User: What surface does this nanobody cover on its target, the putative nitrogen fixation-like protein from Magnetofaba australis?
Target sequence: MIFLTESRYTPQERKSMKVAITSQNRKSVTQHAGKCRNYWLYTVEAGVVVNKELLELPMGQAFHDWPHGQPHPIDGVDLYITASVGQGLRNRLAQNGTHVVITEQTDLELALEEGLASLAAE
Starting nanobody: QVQLQESGGGLVQAGGSLRLSCAASERNRRIKARGWFRQAPGREREFLAQINWRDGSTYYAESVKDRTTISRDNAKNTVYLEMNNLNADDTGIYFCAASYLSRTKYEDFWKYWGQGTQVTVSS

Computed backbone of the complex, before any changes:
């Protein structure tokens, strides 16, 4: 957050955007997102990719198995990237305001770049 | 597989300038950024500058932005780094790199790296 000392500015919103890529094998983009338990989570600040971390969910905690109406750990992401996703999960993500990208890329960073470019074009 | 080769390193007098070149062995349309890092002895690798290969826009590390220029020659598939007003702290190995991401300072997101070229600044 940046303040200018010469005027009364409301601080500009600085948004840390969160991006998830389904990656069950932790090395490439994964199909069947509702069955996936592992994600690479990326942090993007002011258009710059600044970090990544691995989110691993226990057996039985993929979206397909998740209790109806309960918060899921992935609900808070701004951008969701996967090779394929069922309509149920797609609808949930859309209702949460999450932008969904279906990619043919298997390389995680190519998929990430594709997804970020899709948001910039909006 | 893209190979990157730096040239133009060597001994430079303090107060002088360096100009480095980095040629890429082939075009790869998935590469979105070319850039430069450096590593002083005993220190972590430091981002210096990058250029977006599609539109030519540039992004610089704050510590060097006022004396550094990154540029490209698309026909030669070559990126350049110029740095002026050198001092002893600029001594180190300079690396060029290429990324699939349009903009990142985190070295883990740079896919291809040159072998590096030594720059030594003498007083």
């Amino acid at each position: 957050m940046i303040f200018l000392t010469e005027s009364r500015y409301t601080p500009q919103e600085r948004k840390s955007m969160k991006v998830a890529i389904t990656s069950q094998n932790r090395k490439s983009v994964t199909q069947h997102a509702g069955k996936c338990r592992n994600y690479w989570l990326y942090t993007v600040e002011a258009g710059v990719v600044v970090n990544k971390e691995l989110l691993e969910l226990p057996m039985g905690q993929a979206f397909h198995d998740w209790p109806h109406g309960q918060p899921h750990p992935i609900d808070g992401v701004d951008l969701y990237i996967t090779a394929s996703v069922g309509q149920g999960l797609r609808n949930r993500l859309a209702q949460n305001g999450t932008h969904v990208v279906i990619t043919e890329q298997t390389d995680l960073e190519l998929a990430l770049e594709e997804g970020l470019a899709s948001l910039a074009a909006e | 597989q893209v190979q990157l080769q730096e040239s133009g390193g060597g001994l430079v007098q303090a107060g002088g300038s360096l100009r480095l070149s980095c040629a890429a062995s082939e075009r790869n349309r998935r590469i979105k950024a070319r850039g430069w890092f450096r590593q002083a002895p005993g220190r972590e690798r430091e981002f210096l500058a990058q250029i977006n290969w599609r539109d030519g826009s540039t992004y610089y590390a704050e510590s060097v932005k006022d004396r550094t220029t990154i540029s490209r020659d698309n026909a030669k598939n070559t990126v350049y780094l110029e740095m002026n007003n050198l001092n002893a702290d600029d001594t180190g190995i300079y690396f060029c790199a290429a990324s699939y991401l349009s903009r990142t300072k985190y070295e883990d997101f740079w896919k291809y790296w040159g072998q590096g070229t030594q720059v030594t600044v003498s007083s």

Model: It covers a strand running from Val48 to Lys52 and a neighbouring helix bearing Glu109, Leu110, Leu112 and Glu113, with Asp107 in a loop alongside. CDR3 makes most of the contacts. All structures and binding changes here are computed, not measured. Numbering is sequential along each chain, not by an antibody scheme.

User: What does R103A do in the binder's CDR3?

Model: The mutant is expected to be a weaker binder. Arg103 lies against target Val48 and makes a backbone hydrogen bond with Val49, while the alanine version cannot be placed reliably. Alanine could still form that bond, so the missing side chain probably matters.

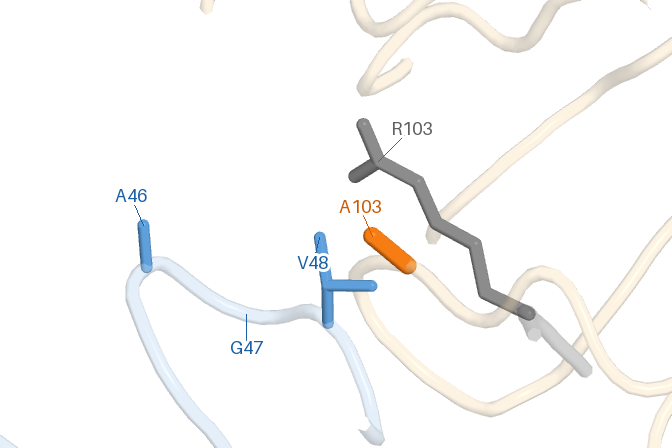
R103A near target Ala46, Gly47 and Val48, with the old side chain gray, the new one orange and target residues blue. Throughout, dashed lines are the polar contacts of just the one model drawn; the discussion ignores those that don't recur across predictions.

User: And N28D, in CDR1?

Model: This one is expected to bind more strongly, and it becomes the running best. Neither asparagine nor aspartate keeps a steady hold on the target, so contacts don't explain the gain.

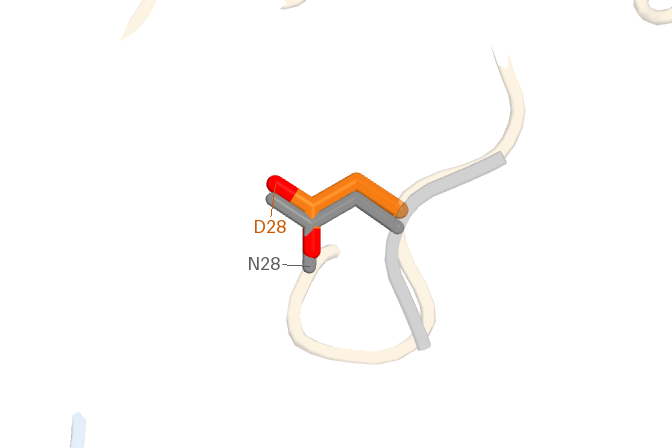
N28D, with no target residue close enough to be drawn.

User: How does F109H fare in CDR3?

Model: It is expected to be a far weaker binder. The binder's Phe109 sits against target Tyr42, Val49, Asn51, Lys52 and Glu109. With histidine there is no dependable model of the complex. A polar ring may be costly to bury in this partly hydrophobic spot.

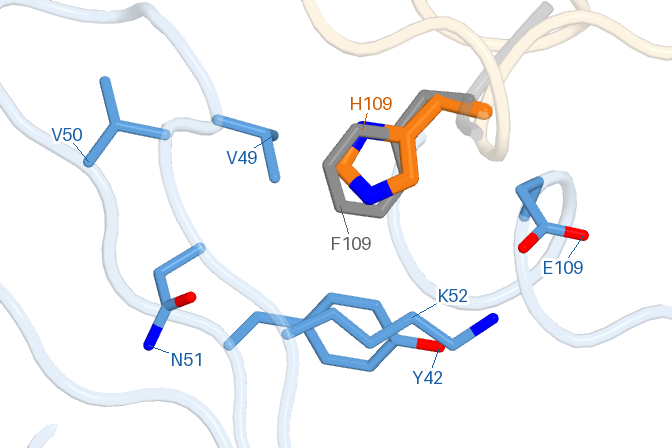
F109H beside target Tyr42, Val49, Asn51, Lys52 and Glu109.

User: What about F109M?

Model: Weaker binding is expected here too, though the drop is smaller. Methionine keeps target Tyr42, Val49 and Lys52 but loses Asn51 and Glu109, and the binder's Leu101 also loses Glu109. Being hydrophobic is apparently not enough at this position.

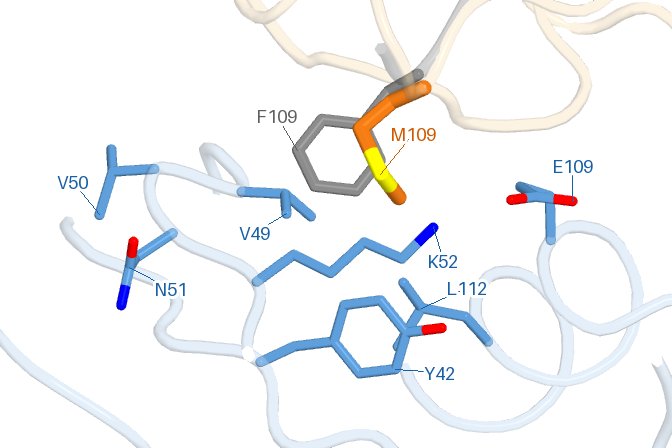
F109M among target Tyr42, Val49, Asn51, Lys52, Glu109 and Leu112.

User: What happens with K105T, also in CDR3?

Model: The mutant is expected to be a stronger binder, so Thr105 joins Asp28 in the running best. Lysine and threonine both only graze target Val48 and Val49. A short, branched side chain might favor an extended backbone beside the strand, but the contacts show no cause.

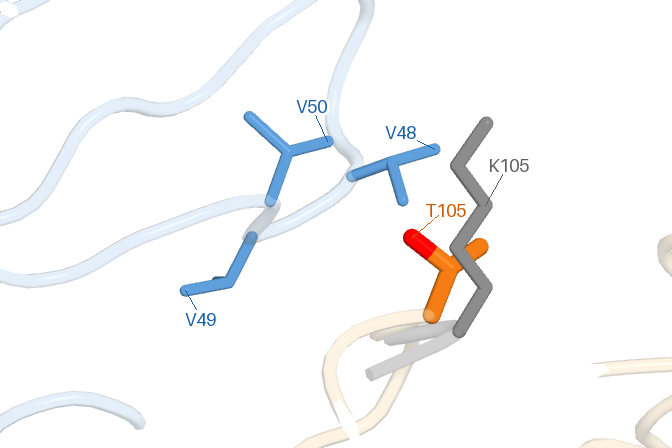
K105T next to target Val48, Val49 and Val50.

User: And K111Q, further along that loop?

Model: That swap is expected to weaken binding. Lys111 forms salt bridges with target Asp107 and Glu109, whereas neutral glutamine merely brushes Glu109. This acidic patch seems to want a positive partner.

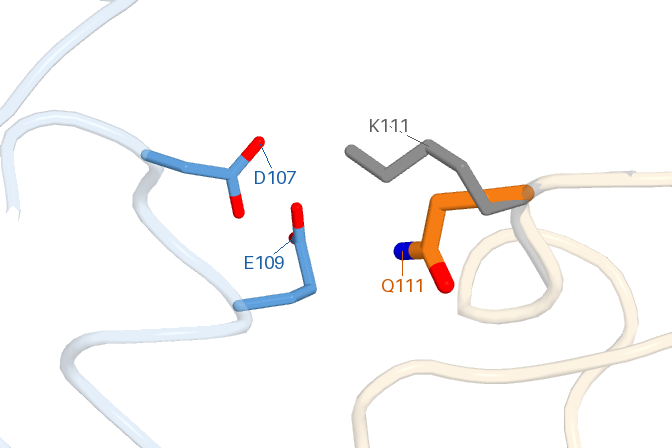
K111Q near target Asp107 and Glu109.

User: What does L101H do in CDR3?

Model: A much weaker binder is expected. Leu101 sits between strand and helix, touching target Val49, Glu109, Leu112 and Glu113, and the histidine mutant has no reliable placement. The valine and leucine probably form a hydrophobic seat that suits a polar ring poorly.

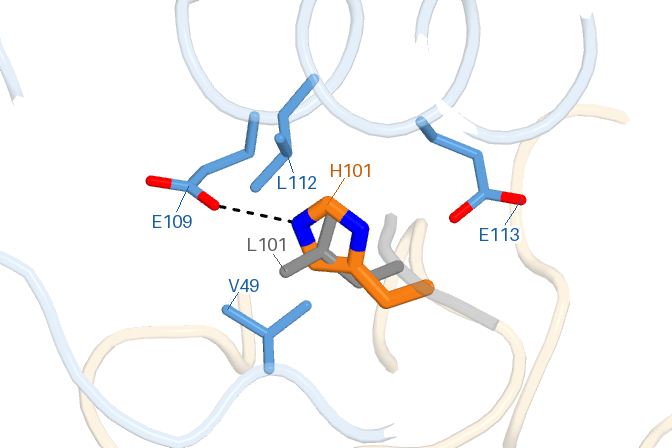
L101H with target Val49, Glu109, Leu112 and Glu113.

User: And next door, Y100P?

Model: It is expected to bind far more weakly. Tyr100 rests against target Asp107, Glu109 and Leu110, while the proline version yields no trustworthy complex. Proline removes the broad ring and restricts the backbone, and either could be responsible.

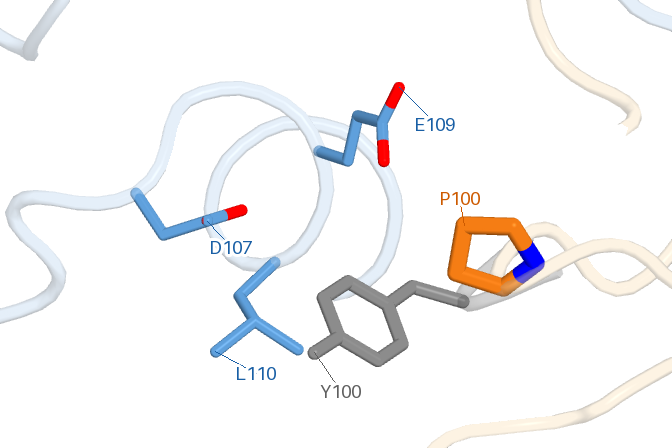
Y100P beside target Asp107, Glu109 and Leu110.

User: How about L101K?

Model: This mutant is also expected to be a far weaker binder. The model cannot settle on a bound arrangement. Although target Glu109 and Glu113 are close, any attraction to them seems not to repay replacing leucine with a charge against Val49 and Leu112.

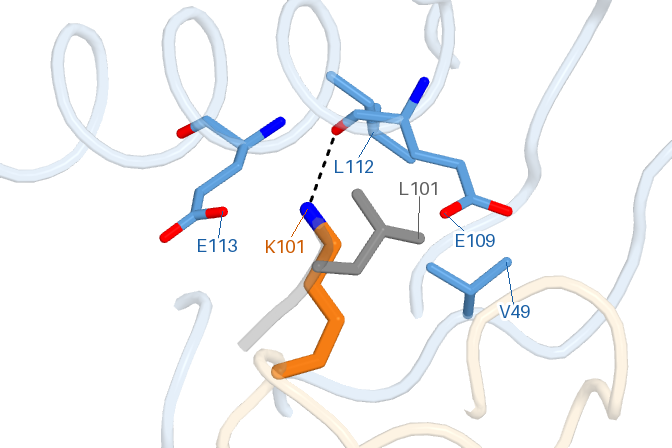
L101K with target Val49, Glu109, Leu112 and Glu113.

User: What comes of Y106H in CDR3?

Model: A far stronger binder is expected, and His106 is carried into the running best. Tyrosine just skims target Val50, while histidine lightly touches Val49, Val50 and Asn51. The binder's Phe109 meanwhile loses target Glu109. The smaller ring may fit better along the strand, but such faint contacts hardly explain so large a gain.

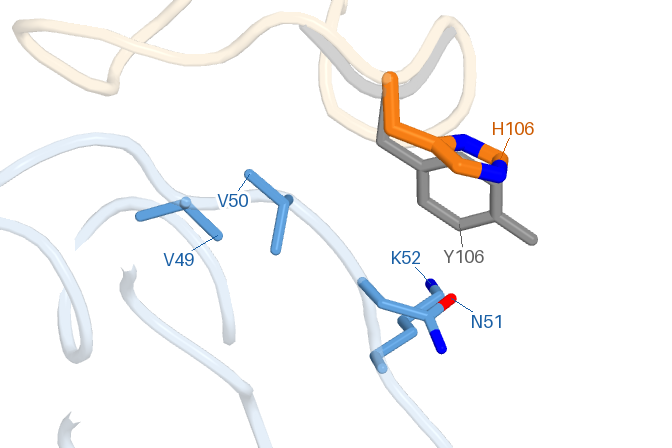
Y106H along target Val49, Val50, Asn51 and Lys52.

User: With His106 in place, what does F109I do?

Model: It is expected to be about as strong a binder as the running best, which keeps Phe109. Isoleucine retains target Tyr42, Val49 and Lys52 but loses Asn51, and the binder's Leu101 loses Glu109. His106, however, settles against target Val50 and Asn51, which may offset those losses.

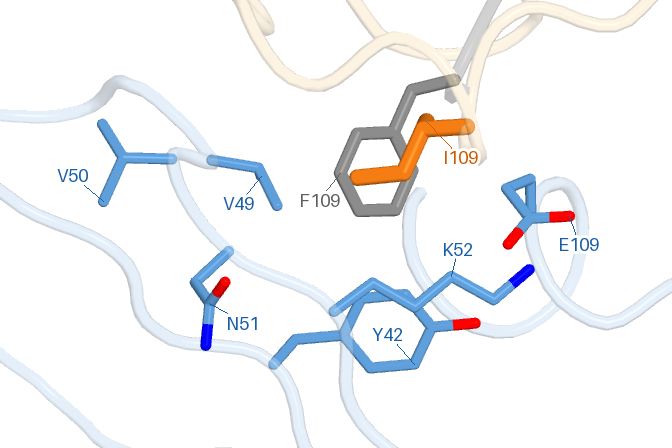
F109I near target Tyr42, Val49, Val50, Asn51 and Lys52.

User: And F109H on this newer background?

Model: Again, much weaker binding is expected. This time histidine is modelled against the same target residues as phenylalanine: Tyr42, Val49, Asn51 and Lys52. The contacts alone don't explain the loss, which could reflect the cost of shielding polar ring atoms from water.

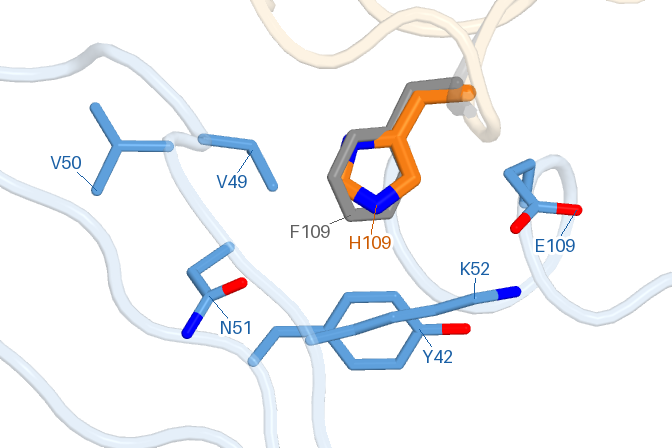
F109H with target Tyr42, Val49, Asn51, Lys52 and Glu109.

User: What about L101F?

Model: The mutant is expected to be a far weaker binder. Phenylalanine reaches target Val49, Glu109, Leu112 and Glu113 just as leucine does, but other parts of the binder let go. Tyr59 loses target Val48, Tyr100 loses Asp107, and Ser102 loses its backbone hydrogen bond to Glu113. The bulkier ring probably wedges its neighbours away, suggesting that shape matters here as well as hydrophobicity.

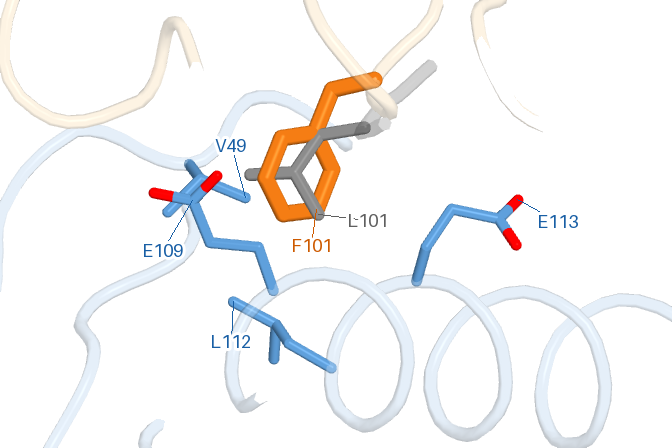
L101F against target Val49, Glu109, Leu112 and Glu113.

User: How does L101H fare on the current running best?

Model: As before, it is expected to bind far more weakly. Leucine's contacts with strand and helix give way to a complex that cannot be modelled with confidence, so Thr105 and His106 do not rescue this swap.

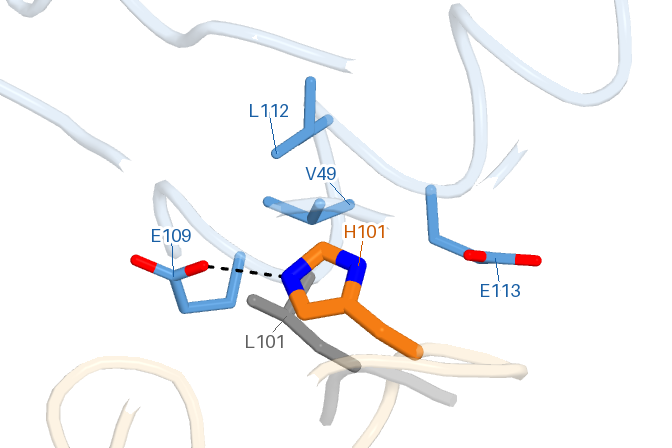
L101H near target Val49, Glu109, Leu112 and Glu113.

User: And F109A?

Model: This is expected to be a stronger binder, and it becomes the running best. Alanine gives up the ring's contacts and only grazes target Lys52 and Glu109, while the binder's Lys32 loses Glu113. In exchange, His106 now lies firmly along target Val50, Asn51 and Lys52. Removing bulk may let the loop close onto the strand. Size cannot be the whole story, since isoleucine makes little difference and methionine, tried before His106, does worse than phenylalanine.

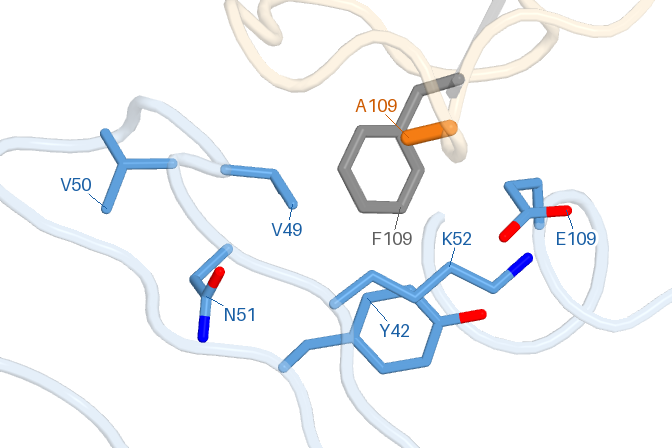
F109A beside target Tyr42, Val49, Val50, Asn51 and Lys52.

User: What does Y59N do in CDR2?

Model: Expected binding strength is essentially unchanged, and the running best keeps Tyr59. The tyrosine leans on target Val48, which asparagine scarcely reaches, while the binder's Lys32 regains Glu113. Either the ring contributes little or the changes cancel.

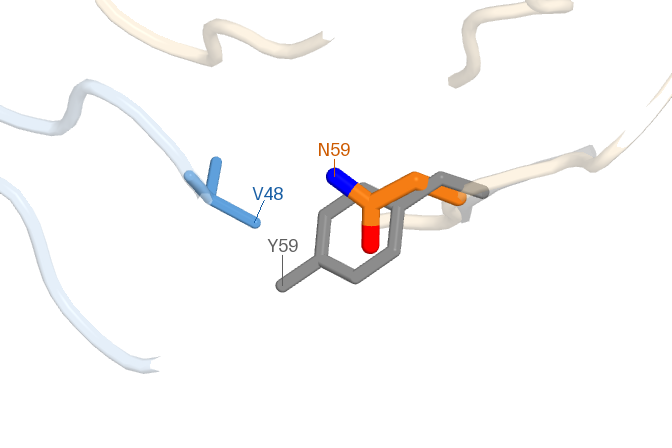
Y59N next to target Val48.

User: Which design is best overall?

Model: The one carrying N28D, K105T, Y106H and F109A. It is expected to be a far stronger binder than the starting nanobody, and its interface is predicted with confidence.
Final sequence: QVQLQESGGGLVQAGGSLRLSCAASERDRRIKARGWFRQAPGREREFLAQINWRDGSTYYAESVKDRTTISRDNAKNTVYLEMNNLNADDTGIYFCAASYLSRTTHEDAWKYWGQGTQVTVSS

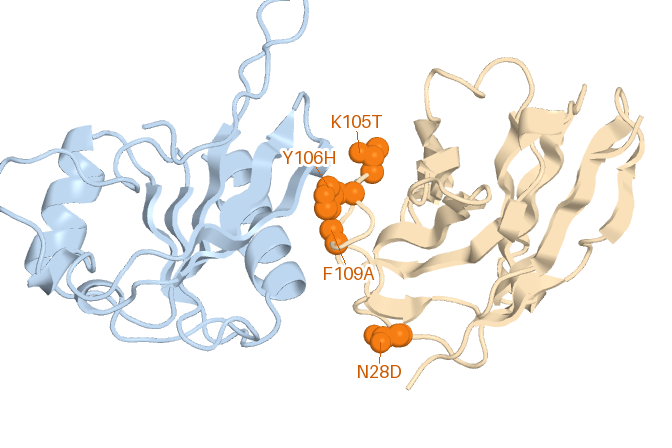
The whole final complex, with the target pale blue, the binder pale orange and side chains that differ from the start as orange spheres.

User: So what does this target want from a binder?

Model: The predictions favor a CDR3 that follows the strand while gripping the helix. On the strand, the binder's Arg103, Thr104 and Thr105 hydrogen-bond to the backbone of target Val49, His106 lies along Val50 to Lys52, and Asp108 makes a backbone hydrogen bond with Lys52. Arginine is preferred to alanine at 103, beside target Val48, threonine to lysine at 105, and histidine to tyrosine at 106.

Toward the helix, they favor leucine at binder position 101, fitted between target Val49 and Leu112, tyrosine over proline at 100, and a positive side chain at 111 for target Asp107 and Glu109. The binder's Ser102 hydrogen-bonds to target Glu113 and its Arg30 touches Leu110, though neither is tested by a swap. Away from the contacts, aspartate is preferred at 28 for unclear reasons.

With His106 present, the predictions favor a small alanine at binder position 109, even though larger residues touch more of the target. They argue against histidine there, against rings or a positive charge at 101, and against removing the charge at 111.